A tryptophan on a helix near the C-terminus marks the binding site on this target, a DUF7793 domain-containing protein from Micrococcales. The binder was an antibody Fv. All structures and effects on binding were predicted by computer rather than measured.

Target: MSEHRTPTSDARGEITGEKFRIWLRPDGVVEIAWAPHVPSGLEDARAVITAMSELTGGRAAPLLVHTTDAGPQDRAARMEFIRRQEVVAAVALVVGNPLSRMMATFFINVSRPDVPIRLFEDEVAAVAWLRGHLV

Starting design: VH: EVQLVESGGGLVQPGGSLKLSCAASGFTFSDYRMNWVRQAPGKGLEWVARILTKEAYYDTYYADSVKDRFTISRDDSKNTAYLQMNNLKTEDTAVYYCARDYEEDVFSLAYWGQGTLVTVSS VL: QTVVTQEPSLTVSPGGTVTLTCGSSTGAITGGHNPNWVQQKPGQAPRGLIGSINTRFSGTPARFSGSLLGGKAALTLSGVQPEDEAEYYCLLRVGVLFVFGGGTKLTVL

Modelled complex:
Amino acid sequence: MSEHRTPTSDARGEITGEKFRIWLRPDGVVEIAWAPHVPSGLEDARAVITAMSELTGGRAAPLLVHTTDAGPQDRAARMEFIRRQEVVAAVALVVGNPLSRMMATFFINVSRPDVPIRLFEDEVAAVAWLRGHLV
Amino acid sequence: EVQLVESGGGLVQPGGSLKLSCAASGFTFSDYRMNWVRQAPGKGLEWVARILTKEAYYDTYYADSVKDRFTISRDDSKNTAYLQMNNLKTEDTAVYYCARDYEEDVFSLAYWGQGTLVTVSS
Amino acid sequence: QTVVTQEPSLTVSPGGTVTLTCGSSTGAITGGHNPNWVQQKPGQAPRGLIGSINTRFSGTPARFSGSLLGGKAALTLSGVQPEDEAEYYCLLRVGVLFVFGGGTKLTVL
Repeated sequence: MSEHRTPTSDARGEITGEKFRIWLRPDGVVEIAWAPHVPSGLEDARAVITAMSELTGGRAAPLLVHTTDAGPQDRAARMEFIRRQEVVAAVALVVGNPLSRMMATFFINVSRPDVPIRLFEDEVAAVAWLRGHLV
Repeated sequence: EVQLVESGGGLVQPGGSLKLSCAASGFTFSDYRMNWVRQAPGKGLEWVARILTKEAYYDTYYADSVKDRFTISRDDSKNTAYLQMNNLKTEDTAVYYCARDYEEDVFSLAYWGQGTLVTVSS
Repeated sequence: QTVVTQEPSLTVSPGGTVTLTCGSSTGAITGGHNPNWVQQKPGQAPRGLIGSINTRFSGTPARFSGSLLGGKAALTLSGVQPEDEAEYYCLLRVGVLFVFGGGTKLTVL
């Protein structure tokens, strides 16, 4: 198993888990891409949180989430993200189709996180908004 | 050279309203998030409100103690932040400070104004 | 609901070393809480000293250092000077809220 270096020139690196890739962008935003159509549970949430902490040196960072083709996230995973939401300064959910919009809307309504969260169709707008939440 | 000057404090009766201003100079105001913090006489500091920049849609956040009564805003063309305070209560009596982050992309309460006194009394 | 707790007062001799602590009622403090330290001398406006655990702001003397210690945020003053007599507040990010501790009155005798 080899670790893939990110294509960005200033990236600190990329962490590849079983179900996701996650990396710290040069602008300070953490970006995550889930594997298509795979469900996520408690251990996946813990792995993401551990990876975020490694990437940020334990500091909070805004999180860019690509939700296109994302699989379902069970209740245990949602609750773990809420329990550990201090590692997240804000969340932008980038939606690419009606299904991903519906799933993202459901996540927000059910989980009711204590951190700022918004839906975006435009990744450039999402990143601009996230940069306003750098901590 | 970073300067923040609060104004608009004064004496007001319970149920009244005041609008505070924070005039900024010595930096590019539109790049920075702004906060209001208050200190009741003889008490500690209490964070009140925060407003983000234009690219973050001027999003606002409030302490529970002032939510629905206070509104933070800004006018980037005038380098000024505001705090509109409505339905004032005696427990709102405090010196009100505005504060700026140390750097535009790092939260901190690094730079503070001198404060303006708000007294809410019958 | 989060309560941020600091020692109400501490005393240190000039040239001595003192550590102020900041704890949270909800558990251990991490970098995600972005601890800040603010100094306020009698009759003056507050000034920021340290943010993001251990980042000294411009004008903060090197004798001030910040850390995480035993699940708390800590401010250590090494080689304390008489002008350090002040009240010191910690500030934590808790979700969308920012919560100050009650402050520590530092007396230099």

Numbering is sequential along each chain. Antibody residues are labelled heavy or light, and all others belong to the target.

## Variant 1: heavy 57

Heavy tyrosine 57, in CDR-H2, lay against target Arg118, Phe120 and Trp129 and was changed to glycine. This was predicted to impair binding relative to the start. Glycine made no lasting contact, and new interactions elsewhere with Ala128 and the Val88 backbone apparently could not repay the loss of the ring's packing.

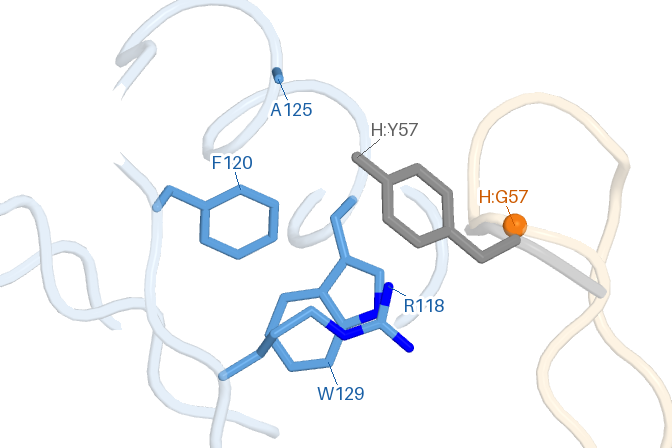
Heavy tyrosine 57 (old side chain, gray) to glycine (new, orange), with target Arg118, Phe120 and Trp129 (blue). The close-ups each come from a single predicted structure, whose polar contacts are dashed; the discussion ignores those that don't recur across predictions.

## Variant 2: heavy 33, 57 and 107

Heavy arginine 33 went to phenylalanine, heavy tyrosine 57 to glutamate and heavy phenylalanine 107 to valine. The originals had respectively hydrogen-bonded to the Gly132 and Leu134 backbone, covered the Trp129 patch and touched Val135. Together the substitutions were expected to reduce affinity sharply. No reliable pose emerged, though phenylalanine could not have supplied the arginine's hydrogen bonds.

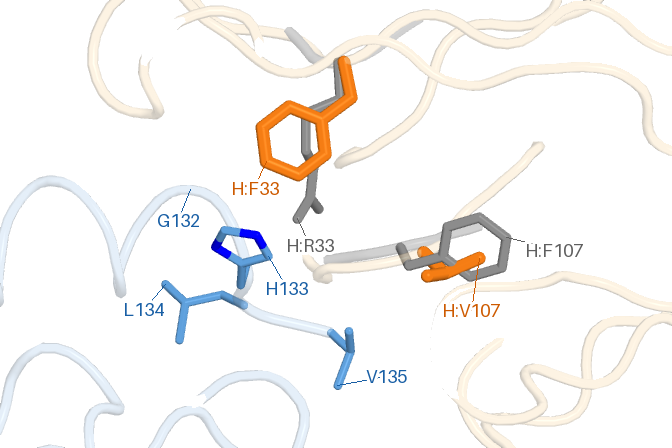
Heavy Phe33 and Val107 overlaid on the earlier pose, near target Gly132 to Val135.

## Variant 3: heavy 33 and 107, light 95

This variant changed heavy arginine 33 to threonine, heavy phenylalanine 107 to tryptophan and light glycine 95 to aspartate. The heavy pair had held the target's C-terminal stretch, while the glycine grazed Asp114. Binding was predicted to be severely impaired. The complex could not be modelled with confidence, leaving threonine's short reach, tryptophan's bulk and repulsion from Asp114 as possible causes.

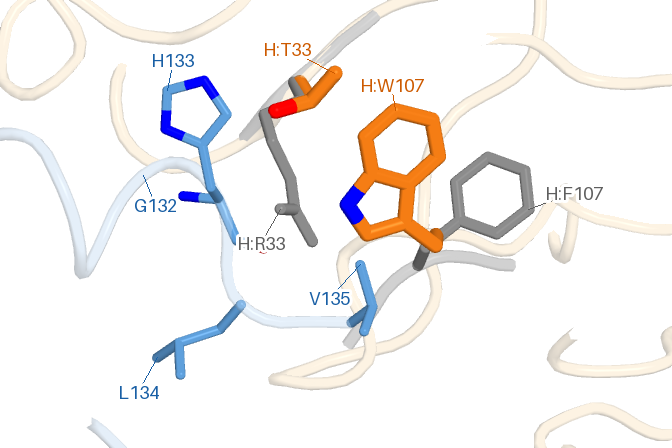
Heavy Thr33 and Trp107 overlaid on the earlier pose, near target Gly132 to Val135.

## Variant 4: heavy 57

Heavy tyrosine 57, resting on Arg118, Phe120 and Trp129, was changed to methionine. Predicted binding was essentially unchanged, and the start remained the running best. Methionine covered the same residues, suggesting that nonpolar bulk mattered more than an aromatic ring. Heavy Ala56 also reached Trp129, while light Gly31 lost its backbone hydrogen bond to Gly58.

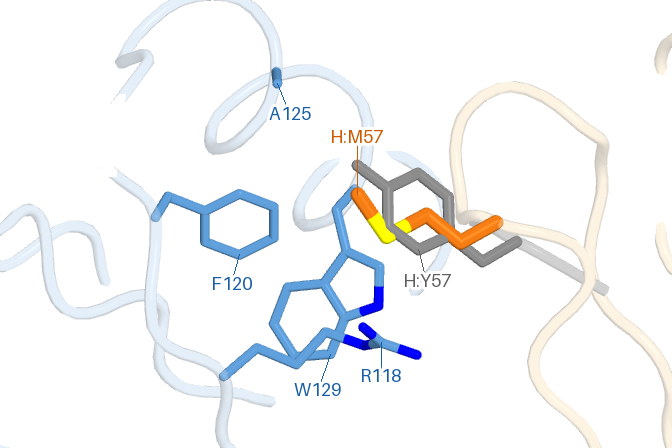
Heavy tyrosine 57 to methionine, with target Arg118, Phe120 and Trp129.

## Variant 5: heavy 33 and 52, light 93

Heavy arginine 33 to threonine was combined with heavy leucine 52 to valine and light arginine 93 to lysine. The heavy residues had engaged Gly132 through Leu134, and the light arginine had bonded to the Glu86 backbone. The set was expected to reduce affinity greatly. Its pose was uncertain, but weakening backbone recognition on both chains was a plausible cause.

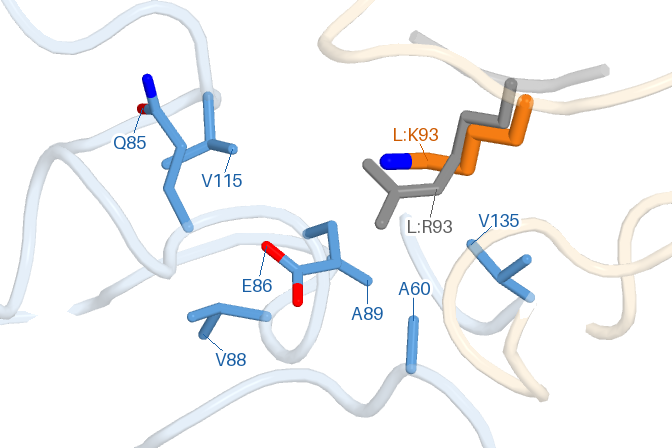
Light arginine 93 to lysine, with target Gln85, Glu86 and Val88.

## Variant 6: heavy 105

Heavy aspartate 105, which only brushed Val135 from CDR-H3, was changed to arginine. The substitution was predicted to improve binding and was carried forward into the running best. Arginine hydrogen-bonded to the Pro26 backbone and lay against Leu134, while light Asn54 gained a bond to Arg59. Longer reach probably helped, as might removing a negative charge near the target's C-terminus.

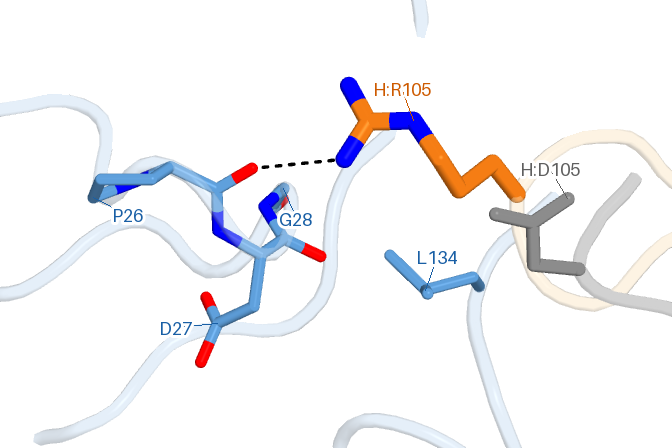
Heavy aspartate 105 to arginine, with target Pro26, Asp27 and Leu134.

## Variant 7: heavy 56, light 30 and 32

Heavy alanine 56 went to methionine, light threonine 30 to phenylalanine and light glycine 32 to tryptophan. They had respectively sat against Gly132, grazed Glu86 and bonded backbone to backbone with Gly58. Expected affinity fell far below that of the running best. No dependable pose resulted, although the larger side chains may have crowded places where the proteins approached closely.

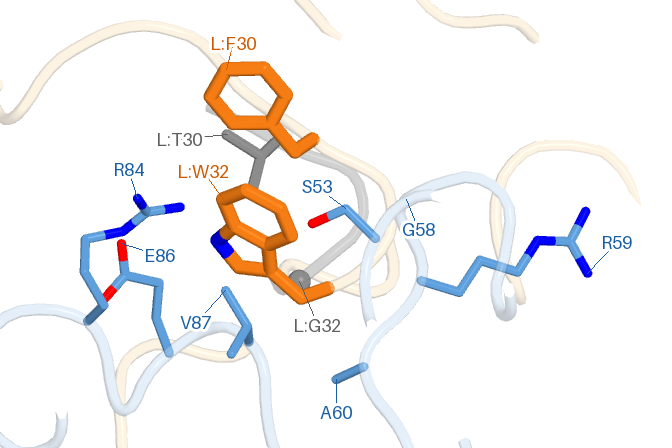
The substituted light Trp32 and Phe30, with target Gly58, Arg59 and Glu86.

## Variant 8: heavy 104

Heavy glutamate 104, which had no persistent target contact, was shortened to aspartate. This made no appreciable difference to predicted binding and was not kept. Aspartate likewise stayed clear of the target, consistent with a mild change outside the interface, although heavy Arg105 lost its contact with Leu134.

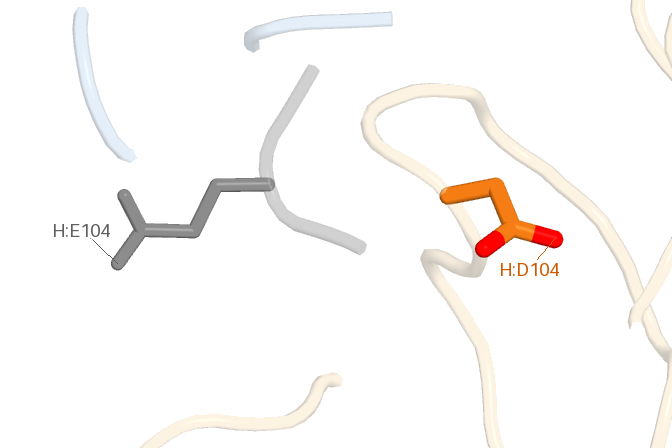
Heavy glutamate 104 to aspartate, with the old binder overlaid on the new pose and no target residue near enough to draw.

## Variant 9: heavy 56 and 59, light 31

The substitutions were heavy alanine 56 to valine, heavy aspartate 59 to serine and light glycine 31 to methionine. The alanine had touched Gly132 and the glycine Gly58, while the aspartate formed a salt bridge with Arg118 and a hydrogen bond with Trp129. The combination was predicted to impair binding severely. Its placement was unreliable, but serine's inability to form the salt bridge may have contributed.

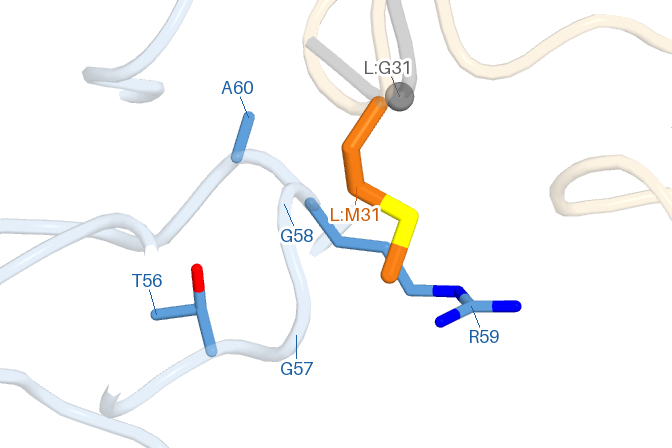
Light glycine 31 to methionine overlaid on the earlier pose, near target Gly57, Gly58 and Arg59.

## Variant 10: heavy 33, 59 and 105

On the heavy chain, arginine 33 went to glutamate, aspartate 59 to serine and arginine 105 to threonine. The arginines had bonded to the backbone of Gly132, Leu134 and Pro26, and the aspartate to Arg118 and Trp129. A large reduction in affinity was expected. No trustworthy pose was found, perhaps because several polar anchors went at once, and glutamate cannot donate hydrogen bonds to backbone carbonyls.

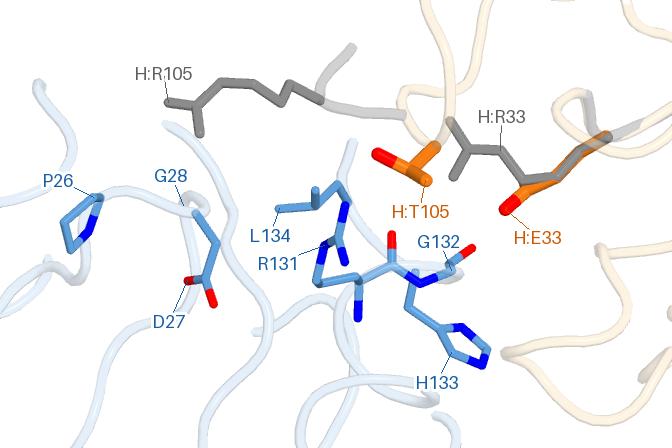
Heavy Thr105 and Glu33 overlaid on the earlier pose, near target Pro26, Gly132 and Leu134.

## Variant 11: heavy 106 and 107, light 30

Heavy valine 106 went to tryptophan, heavy phenylalanine 107 to valine and light threonine 30 to tyrosine. The phenylalanine had rested on Val135, while the other two skimmed Val135 and Glu86 respectively. Predicted affinity stayed about level, so the running best stood. Light Tyr30 lay against Arg84 and Glu86, heavy Val107 still met Val135, and heavy Trp106 made only glancing contact. Light Arg93 gained a bond to Val88 as light Gly31 lost its bond to Gly58, so gains and losses may have cancelled.

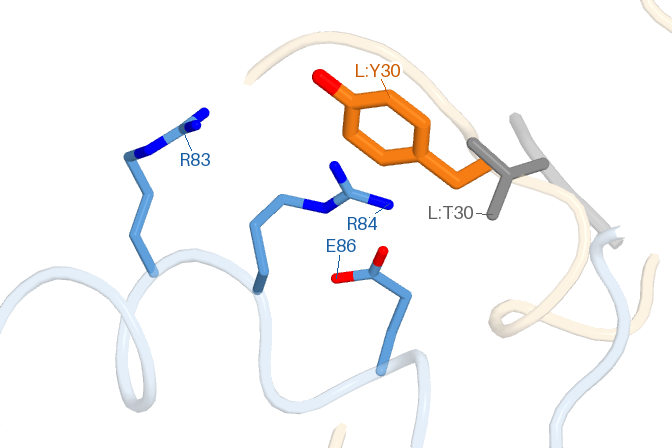
Light threonine 30 to tyrosine, with target Arg83, Arg84 and Glu86.

## Variant 12: heavy 59, light 33 and 93

Heavy aspartate 59 to tyrosine accompanied light histidine 33 to phenylalanine and light arginine 93 to leucine. The aspartate had held Arg118 and Trp129, and both light residues had engaged Glu86. These substitutions were predicted to impair binding greatly. The pose was unresolved, but trading charged partners for largely nonpolar ones probably cost interactions on both chains.

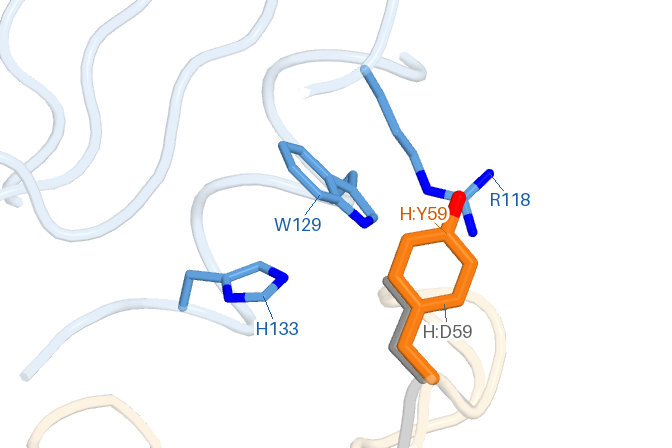
Heavy aspartate 59 to tyrosine overlaid on the earlier pose, near target Arg118, Trp129 and His133.

## Variant 13: heavy 107

Heavy phenylalanine 107, in contact with Val135, was trimmed to alanine. This was expected to enhance affinity, and the variant became the running best. Alanine still touched Val135, so the contacts did not explain the gain. Possibly the ring had been larger than this spot comfortably allowed.

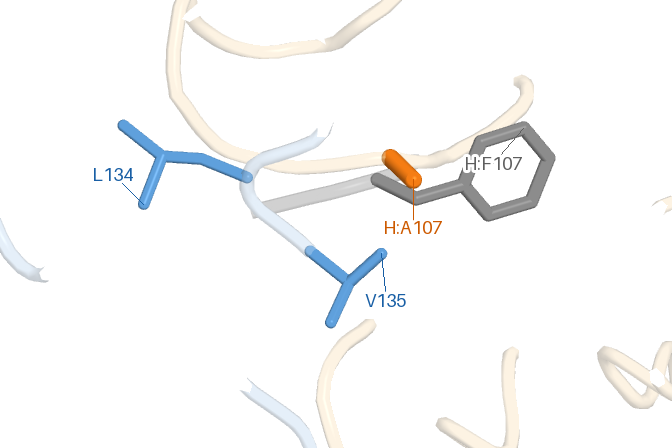
Heavy phenylalanine 107 to alanine, with target Leu134 and Val135.

## Variant 14: heavy 57, light 96 and 97

Heavy tyrosine 57 to methionine was joined by light valine 96 to threonine and light leucine 97 to lysine. The tyrosine had covered the Trp129 patch, the valine had touched Pro116, and the leucine had no stable partner. Binding was predicted to improve, and all three were carried forward. Methionine preserved the tyrosine's contacts, light Thr96 met Val115 and Pro116, light Lys97 grazed Asp114, and light Arg93 added a bond to the Val88 backbone. Methionine alone had been neutral in an earlier background, which hinted at a role for the light substitutions, but neither was tested separately.

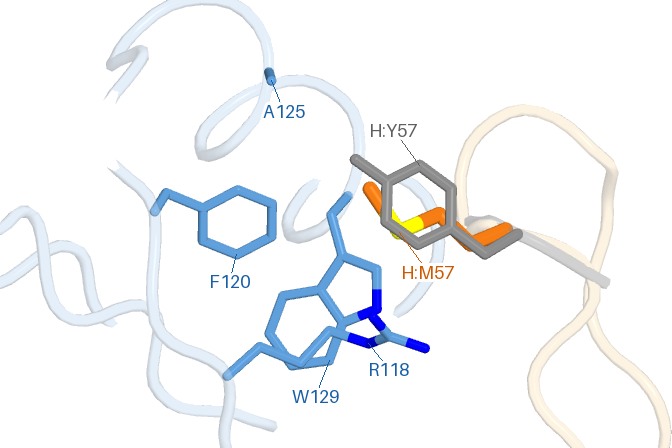
Heavy tyrosine 57 to methionine, beside target Arg118, Phe120 and Trp129.

## Variant 15: heavy 56 and 105, light 31

Heavy alanine 56 went to serine, heavy arginine 105 to glutamine and light glycine 31 to leucine. The alanine had touched Gly132 and the glycine had bonded to Gly58, while the arginine by now lay on Leu134 near the like-charged Arg131. The variant was expected to reduce affinity substantially. Serine hydrogen-bonded to the backbone of Ala128, Trp129 and Gly132, and glutamine retained Leu134. Leucine leaned on Gly58 and Arg59 without the backbone bond, light His33 left Glu86, and light Arg93 exchanged Glu86 and Val88 for Gln85 and Val135. This light-chain rearrangement may have outweighed serine's new bonds.

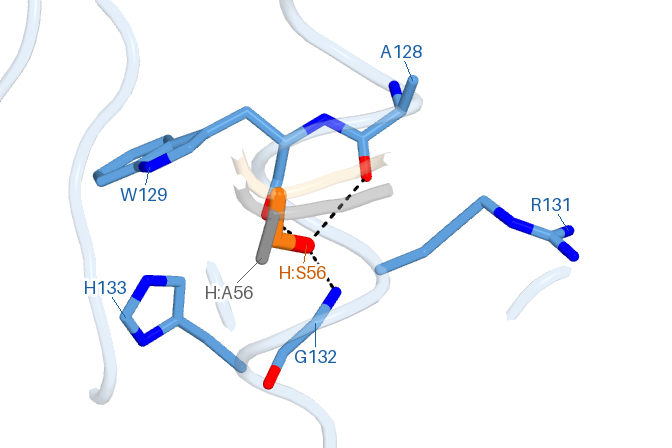
Heavy alanine 56 to serine, with target Ala128, Trp129 and Gly132.

## Variant 16: heavy 33, 52 and 105

On the heavy chain, arginine 33 went to histidine, leucine 52 to phenylalanine and arginine 105 to phenylalanine. Between them, the originals had held Gly132, His133 and Leu134. The prediction was for severely impaired binding. No credible pose was obtained, though rigid rings may have fitted the helix end less well than the flexible side chains they replaced.

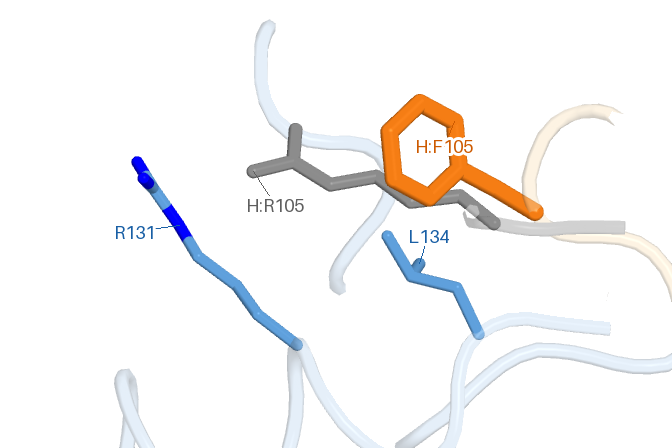
Heavy arginine 105 to phenylalanine, with target Arg131 and Leu134.

## What the predictions favored

The best design overall was variant 14, carrying heavy Met57, Arg105 and Ala107 with light Thr96 and Lys97. Its interface was modelled confidently, and together these substitutions were predicted to improve binding greatly over the start.

Final design: VH: EVQLVESGGGLVQPGGSLKLSCAASGFTFSDYRMNWVRQAPGKGLEWVARILTKEAMYDTYYADSVKDRFTISRDDSKNTAYLQMNNLKTEDTAVYYCARDYEERVASLAYWGQGTLVTVSS VL: QTVVTQEPSLTVSPGGTVTLTCGSSTGAITGGHNPNWVQQKPGQAPRGLIGSINTRFSGTPARFSGSLLGGKAALTLSGVQPEDEAEYYCLLRVGTKFVFGGGTKLTVL

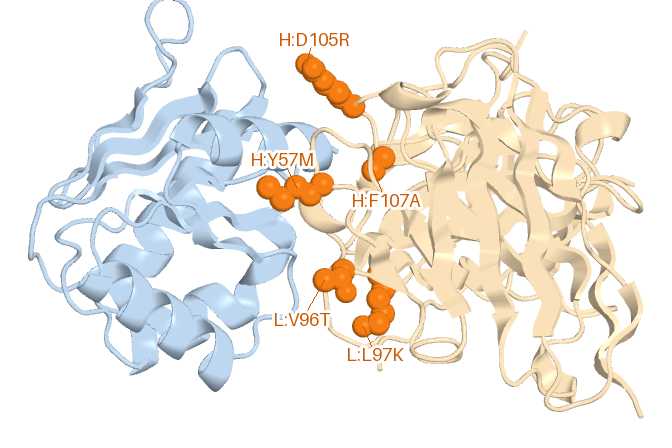
The final complex, with the target pale blue, the binder pale orange and side chains that differ from the start as orange spheres.

The predictions favored arginines that could reach exposed target backbone: heavy Arg33 at Gly132 and Leu134, and light Arg93 at Glu86 and Val88. They also favored an acid at heavy 59, facing Arg118 and Trp129. Every variant that replaced one of these fared far worse, although always alongside other substitutions, so their individual importance remained an inference.

Single substitutions gave firmer guidance. Heavy 57 preferred tyrosine or methionine to glycine over Arg118, Phe120 and Trp129, heavy 105 preferred arginine to aspartate, and heavy 107 preferred alanine to phenylalanine beside Val135. Light Thr96 and Lys97 appeared to suit the target loop from Asp114 to Pro116, but were supported only as part of a group.

The predictions argued against uncovering the Trp129 patch or removing the charged anchors. More tentatively, they argued against enlarging heavy Ala56, light Gly31 or light Gly32, where small residues let the antibody lie close to the target's own glycines.